Minibinder mutations against a PilZ domain-containing protein

A loop phenylalanine, lying beside a helix of greasy and positively charged side chains, marks this site on a PilZ domain-containing protein from Priestia. Nothing here is measured: all structures and binding outcomes are computed.

Target sequence: MPVVKLFYPGDKKLKSIQRRNFFRVLLTVKAVIESEQEQQDVMEIMTKNISAGGIAGSFHHSLLFNEKDSVVVRLSLPNREGALQHLELKGEVVRITDPTSCKVGQLSIKFMDMEKQTKEMMIRYTLKRQIDLRRKGLL

Starting 65-residue minibinder: SDEEEFDEIYRGLDATQNARDDYEEENPEETEERRRVIRAYEAIMSFLYDLAEPVLDRMEAAAAQ

Modelled complex:
Amino acid sequence: MPVVKLFYPGDKKLKSIQRRNFFRVLLTVKAVIESEQEQQDVMEIMTKNISAGGIAGSFHHSLLFNEKDSVVVRLSLPNREGALQHLELKGEVVRITDPTSCKVGQLSIKFMDMEKQTKEMMIRYTLKRQIDLRRKGLL
Amino acid sequence: SDEEEFDEIYRGLDATQNARDDYEEENPEETEERRRVIRAYEAIMSFLYDLAEPVLDRMEAAAAQ
Repeated sequence: MPVVKLFYPGDKKLKSIQRRNFFRVLLTVKAVIESEQEQQDVMEIMTKNISAGGIAGSFHHSLLFNEKDSVVVRLSLPNREGALQHLELKGEVVRITDPTSCKVGQLSIKFMDMEKQTKEMMIRYTLKRQIDLRRKGLL
Repeated sequence: SDEEEFDEIYRGLDATQNARDDYEEENPEETEERRRVIRAYEAIMSFLYDLAEPVLDRMEAAAAQ
């Protein structure tokens, strides 16, 4: 559970707080989202932000997912030299909105059941990327 | 240890980002006060980035051995 405070299950405040367990970086990377239930339901997005707890991004495609859907997220994370590290992470759709003629759809996914070592790597990766972007004046 | 220091700084960054995001959500009108408060939060985070960088560099160097 991403929220470490004592909460009663089902408390609406619990849902609001859970999004804040990990530092978020504004980072555009390629993510491929696959449904665990409907194997043919695959969406490629570019993220808006990434944390060790999840991703958020936008899409223009038809709605393929619903809130609470179980998904597999494939991330391609660049290092300092631009080489890609590929990760496959289990997730759950937290928020999804349909695209319209005037705006893109929004997708937010929280990661589920992440190994401790992968979580620690993501924590360090996201902070390192923020520091690197700040040094380059791209804050 | 470096790991403990990193964790403390990281939690400070997370808490500061959350406070800034909460402030922005509660104060959607673009006022001069809003801009000042957001800049203050960003200055705090900038200080924390400066603290974190050498710790993170040492931890990454140790892991590469």

The binder's first helix follows the target loop from Arg20 to Arg24, which includes that phenylalanine, Phe23. Its second helix lies along the target helix around Leu127. Every mutation is in the binder, and each design is made from the running best, which changes only when a design improves on it.

1. Q: Is p.Leu13Phe an upgrade over the starting design? A: No, it is a predicted downgrade. Both side chains reach from the first helix to target Phe23 and Leu127, but binder Met45 now meets Phe23 in place of binder Tyr49. The bulkier ring may disturb neighbouring packing.

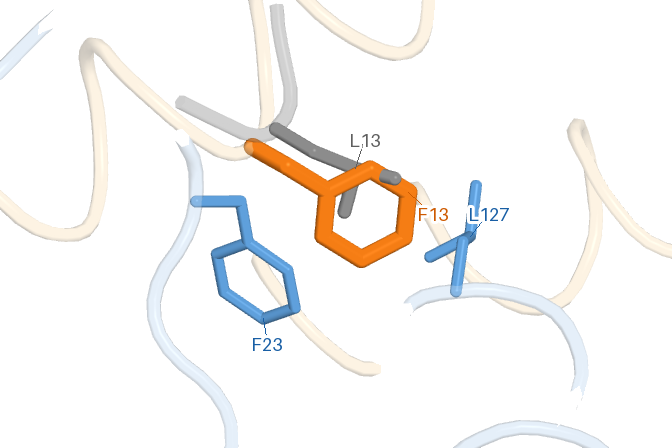
The p.Leu13Phe site, with the old side chain gray, the new one orange, and target Phe23 and Leu127 blue. Dashes in these pictures mark polar contacts in a single prediction; a bond that most other predictions lack is treated as absent in the text.

2. Q: Does p.Asp57Gln leave binding better or worse? A: Neither; predicted binding is about equal. The second-helix aspartate pairs with target Lys128, whereas glutamine only grazes target Arg135. That salt bridge seems dispensable, perhaps because binder Glu60 pairs with the same lysine.

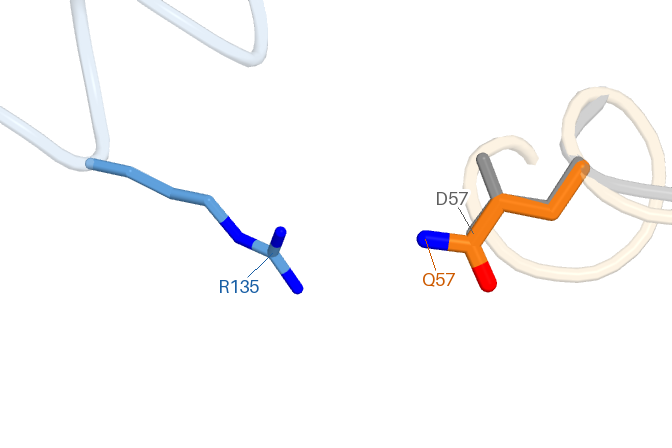
The p.Asp57Gln site near target Arg135, with the old binder overlaid on the new pose.

3. Q: What consequence do p.Tyr10Val, p.Asp14Val and p.Leu56Trp have together? A: Predicted binding becomes far weaker. Binder Val10 reaches only target Leu127, giving up the tyrosine's loop contacts, and Val14 loses a hydrogen bond to the target Phe22 backbone. Binder Trp56 adds contact with target Ile131, and the binder shifts. No single mutation can be blamed.

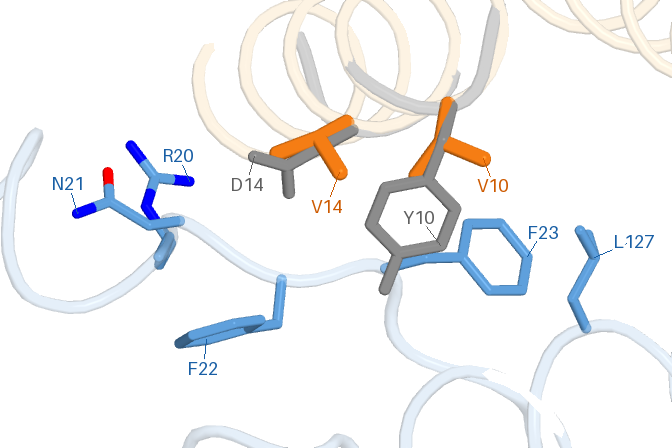
The p.Asp14Val and p.Tyr10Val sites, overlaid near target Arg20 to Phe23 and Leu127.

4. Q: How can the effect of p.Tyr10Ala be summarised? A: Greatly reduced predicted binding. The tyrosine rests against target Phe22, Phe23 and Ile123 and hydrogen-bonds to the Phe23 backbone. Alanine scarcely reaches the target helix, and the binder moves, suggesting that the tyrosine anchors it to loop and helix at once.

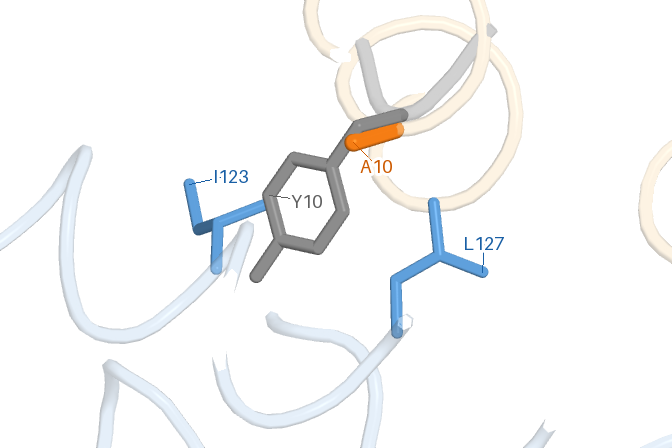
The p.Tyr10Ala site, overlaid near target Ile123 and Leu127.

5. Q: If p.Tyr49Leu is introduced, is binding predicted to drop? A: No, it is predicted to rise, and the mutation is carried forward. On the second helix, leucine keeps contact with target Leu127, Gln130 and Ile131, but lacks the tyrosine's contacts with Phe23 and Arg134 and its hydrogen bond to Gln130. A compact aliphatic group may fit this helical surface more comfortably.

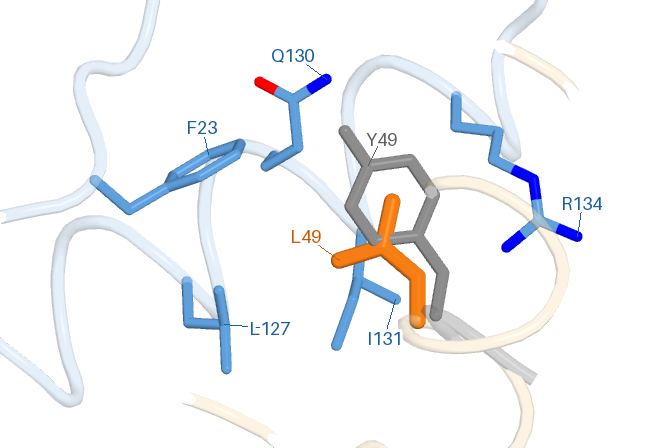
The p.Tyr49Leu site with target Phe23, Leu127, Gln130, Ile131 and Arg134.

6. Q: Does p.Leu56Val retain, exceed or fall short of the running best's binding? A: It is predicted to fall short. Leucine lies against target Arg124 and Lys128, whose long stems offer nonpolar surface. Valine trades Arg124 for target Ile131, while binder Leu49 loses target Leu127 and Ile131. Valine may be too short here.

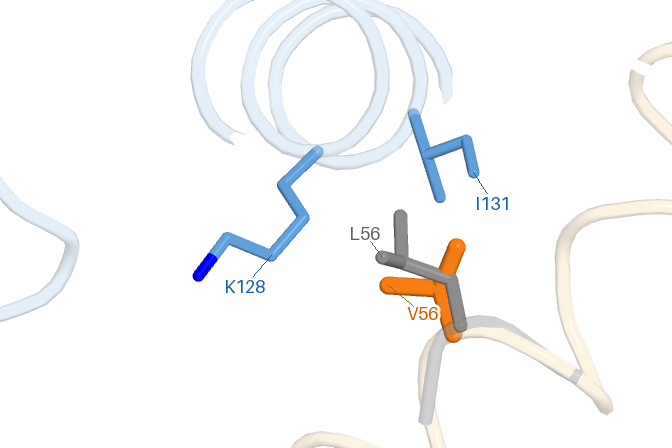
The p.Leu56Val site, overlaid near target Lys128 and Ile131.

7. Q: Is p.Tyr10Met an upgrade over the running best? A: No, it is a large predicted downgrade. Methionine still meets target Ile123 and Leu127, but the loop packing and backbone hydrogen bond disappear, and the binder repositions. Greasy contact with the helix alone is apparently not enough.

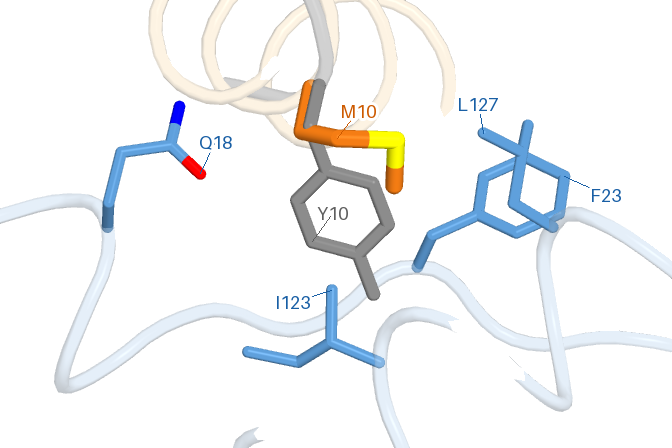
The p.Tyr10Met site, overlaid near target Gln18, Phe23, Ile123 and Leu127.

8. Q: Does p.Leu56Ile leave binding better or worse? A: Neither; modelled binding looks about equal. The binder resettles, with isoleucine keeping target Lys128 and exchanging Arg124 for Leu127. Since isoleucine branches like valine but is as large as leucine, size may matter more here than branching.

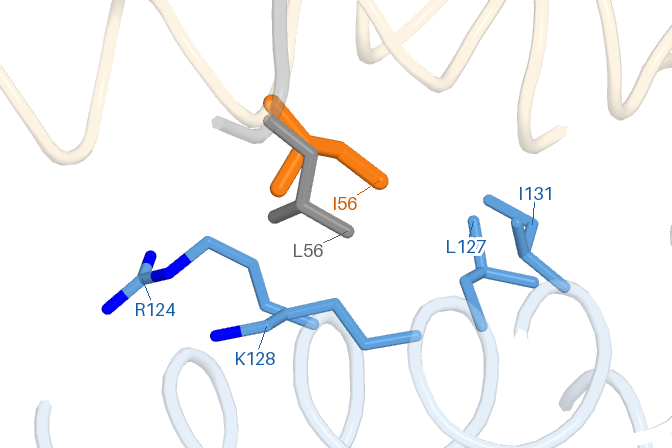
The p.Leu56Ile site with target Arg124, Leu127, Lys128 and Ile131.

9. Q: What consequence do p.Phe6Tyr, p.Glu25Val and p.Asp50Leu have? A: Computed binding becomes far weaker. Binder Tyr6 brings a hydroxyl to the same greasy target residues, Ile123 and Leu127, while Leu50 replaces a salt bridge to target Arg134 with simple packing. Binder position 25 has no lasting contact either way. A poorly placed hydroxyl or the lost charge pair could be responsible, but neither is isolated.

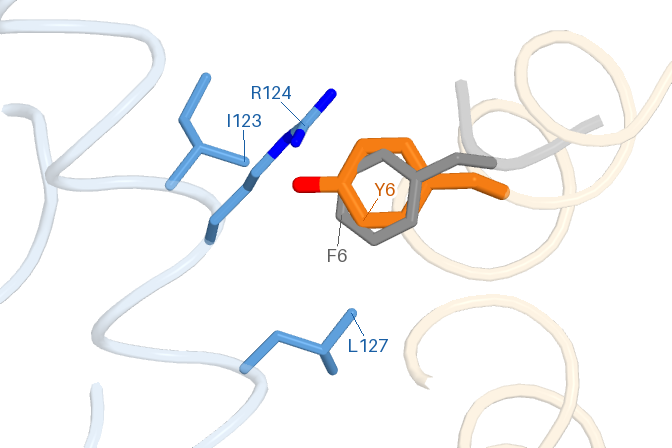
The p.Phe6Tyr site with target Ile123, Arg124 and Leu127.

10. Q: Does p.Glu53Phe retain, exceed or fall short of the running best's binding? A: It is predicted to retain it. Both second-helix side chains touch target Ile131, but phenylalanine loses the salt bridge to target Arg135, and the binder shifts. That bridge appears optional, or the ring compensates for it.

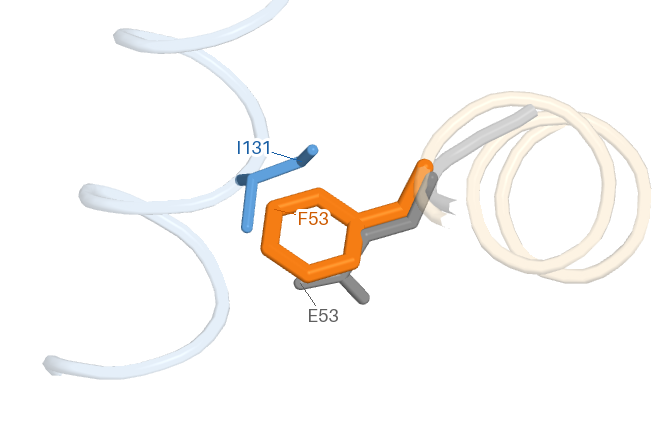
The p.Glu53Phe site, overlaid near target Ile131.

11. Q: If p.Glu3Arg and p.Asp14Leu are introduced, is binding predicted to drop? A: No, it is predicted to rise, and both are carried forward. Binder Glu3 has no steady partner, whereas arginine pairs with target Glu120, despite lying near the like-charged target Arg124. Binder Leu14 stays against target Asn21 and Phe22 without the aspartate's hydrogen bond. The gain could come from the new charge pair, greasier loop contact or both.

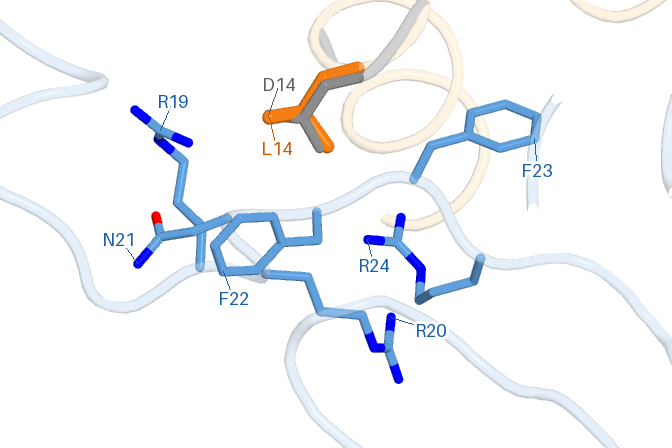
The p.Asp14Leu site, overlaid near target Arg19 to Arg24.

12. Q: Do p.Glu8Arg, p.Leu14Val and p.Ile38Val together retain, exceed or fall short of the running best's binding? A: They are expected to retain it. Binder positions 8 and 38 have no lasting target contact before or after. Binder Val14 keeps target Asn21 and Phe22 and adds Phe23, so a smaller nonpolar group seems acceptable there.

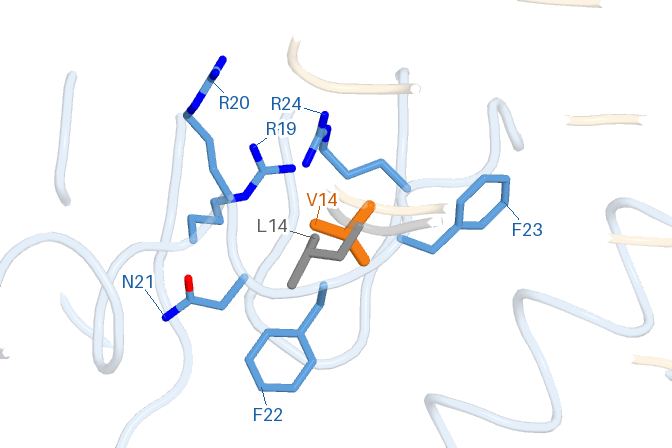
The p.Leu14Val site with target Arg19 to Arg24.

13. Q: Are p.Phe6Met, p.Asp7Met and p.Ile44Val an upgrade? A: Yes, a predicted upgrade, and all three join the running best. Binder Met6 keeps target Leu127 and swaps Ile123 for Arg124, while Met7 covers Ile123 from a previously unengaged position. Binder Val44 drops faint contacts with target Leu6 and Tyr8. Two flexible methionines may cover the target helix better, though no mutation is tested alone.

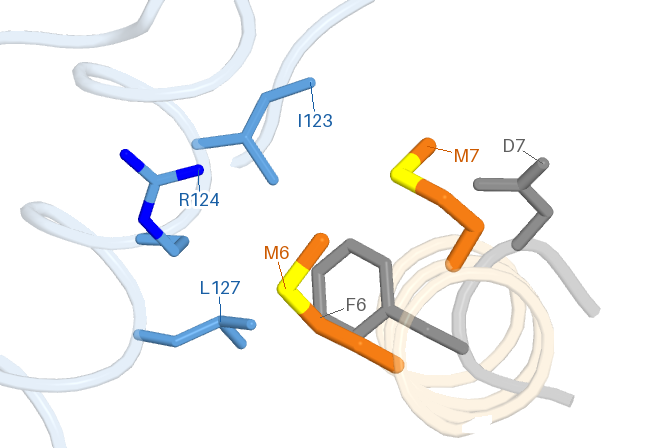
The p.Phe6Met and p.Asp7Met sites with target Ile123, Arg124 and Leu127.

14. Q: Do p.Gln17Asp and p.Glu25Ser leave binding better or worse? A: Neither; computed binding is about equal. Binder Gln17 hydrogen-bonds to target Arg24, whereas aspartate pairs with target Arg20; binder position 25 remains unengaged. As the binder moves, its Asn18 and Asp21 also lose their bonds to Arg24. The new salt bridge and added packing on target Phe23 and Arg124 may offset those losses.

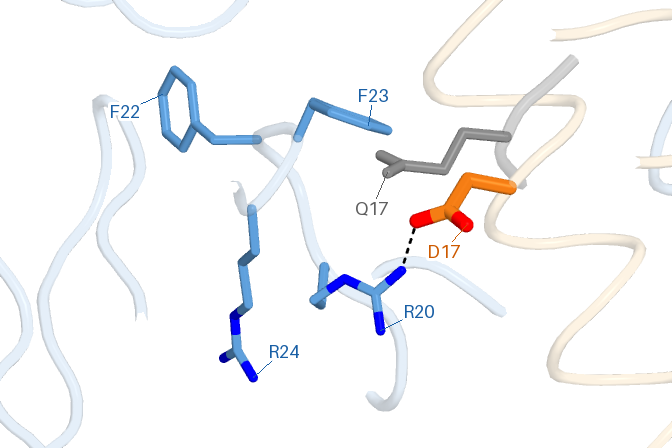
The p.Gln17Asp site with target Arg20, Phe22, Phe23 and Arg24.

15. Q: What consequence do p.Leu13Ile and p.Gln17Glu have? A: Predicted binding becomes weaker. Binder Ile13 keeps target Phe23, and Glu17 pairs with target Arg20 as the binder shifts and the bonds to target Arg24 break. Aspartate loses those bonds too without a net penalty, so that loss alone does not explain the result, and either mutation may contribute.

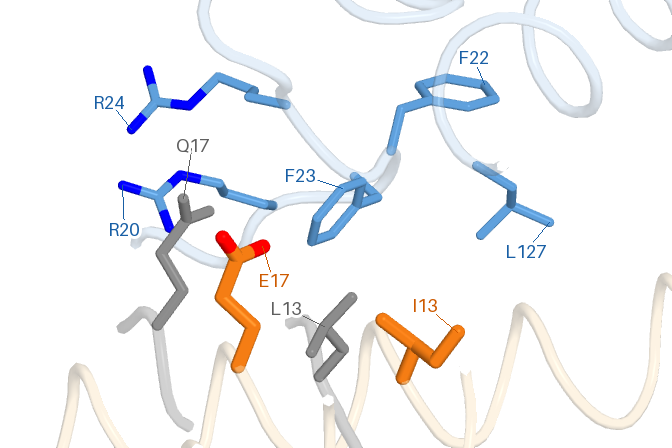
The p.Gln17Glu and p.Leu13Ile sites with target Arg20, Phe22, Phe23, Arg24 and Leu127.

16. Q: How can the effect of p.Leu14Asn be summarised? A: Essentially unaltered predicted binding. Asparagine keeps the leucine's contacts with target Asn21 and Phe22 and adds hydrogen bonds to the backbone of target Arg20, Asn21 and Phe23. These may only repay the cost of stripping water from the polar groups.

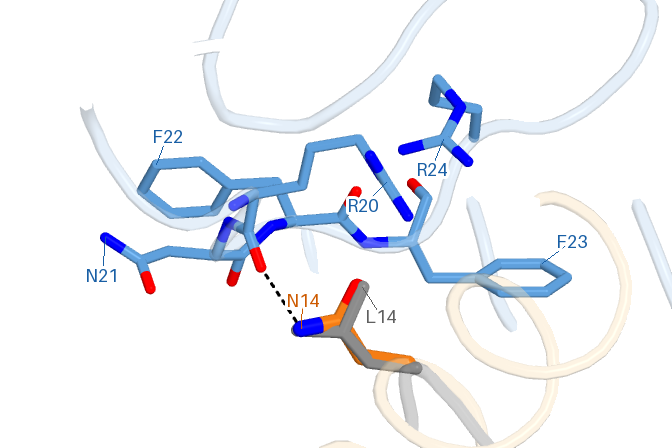
The p.Leu14Asn site with target Arg20 to Arg24.

17. Q: If p.Met6Phe, p.Leu13Ala and p.Ser46Val are introduced, is binding predicted to drop? A: No, it is predicted to stay level. Binder Phe6 adds target Ile123, Ala13 still touches target Phe23, and Val46 replaces hydrogen bonds to target Arg134 with packing. New contacts also form near the target's N-terminus, so gains and losses may cancel.

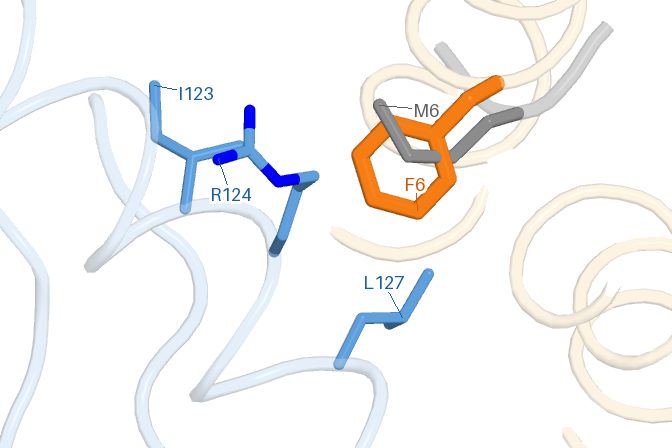
The p.Met6Phe site with target Ile123, Arg124 and Leu127.

The overall best is design 13, predicted to bind far better than the start. It carries p.Glu3Arg, p.Phe6Met, p.Asp7Met, p.Asp14Leu, p.Ile44Val and p.Tyr49Leu.

Final sequence: SDREEMMEIYRGLLATQNARDDYEEENPEETEERRRVIRAYEAVMSFLLDLAEPVLDRMEAAAAQ

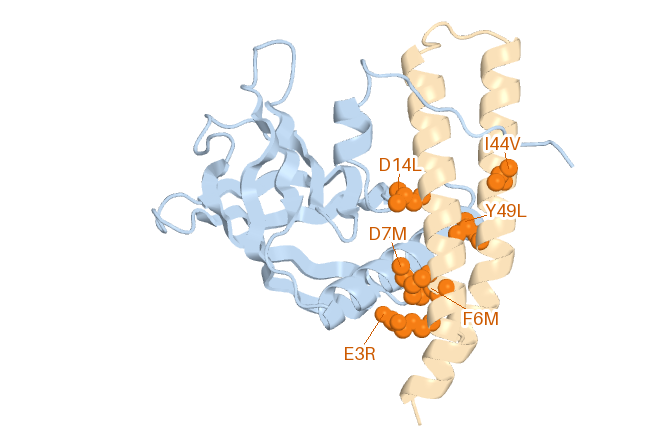
The final complex, with the target pale blue, the binder pale orange and side chains that differ from the start as orange spheres.

Above all, the predictions favor tyrosine at binder position 10, spanning target Phe23 and the neighbouring helix while hydrogen-bonding to the loop backbone. Along the target helix they favor leucine over tyrosine at binder position 49, and leucine or isoleucine at 56. Methionines at 6 and 7, and an arginine at 3 facing target Glu120, are supported only in combination with other mutations.

Around this core, the best design keeps binder Gln17, Asn18 and Asp21 bonded to target Arg24, and binder Asp50 paired with target Arg134, though none is shown to be essential. Binder position 14 accepts leucine, valine or asparagine, and the acids at 53 and 57 are each replaceable. The predictions disfavor trading binder Tyr10 for an aliphatic side chain, enlarging Leu13 to phenylalanine or shortening Leu56 to valine.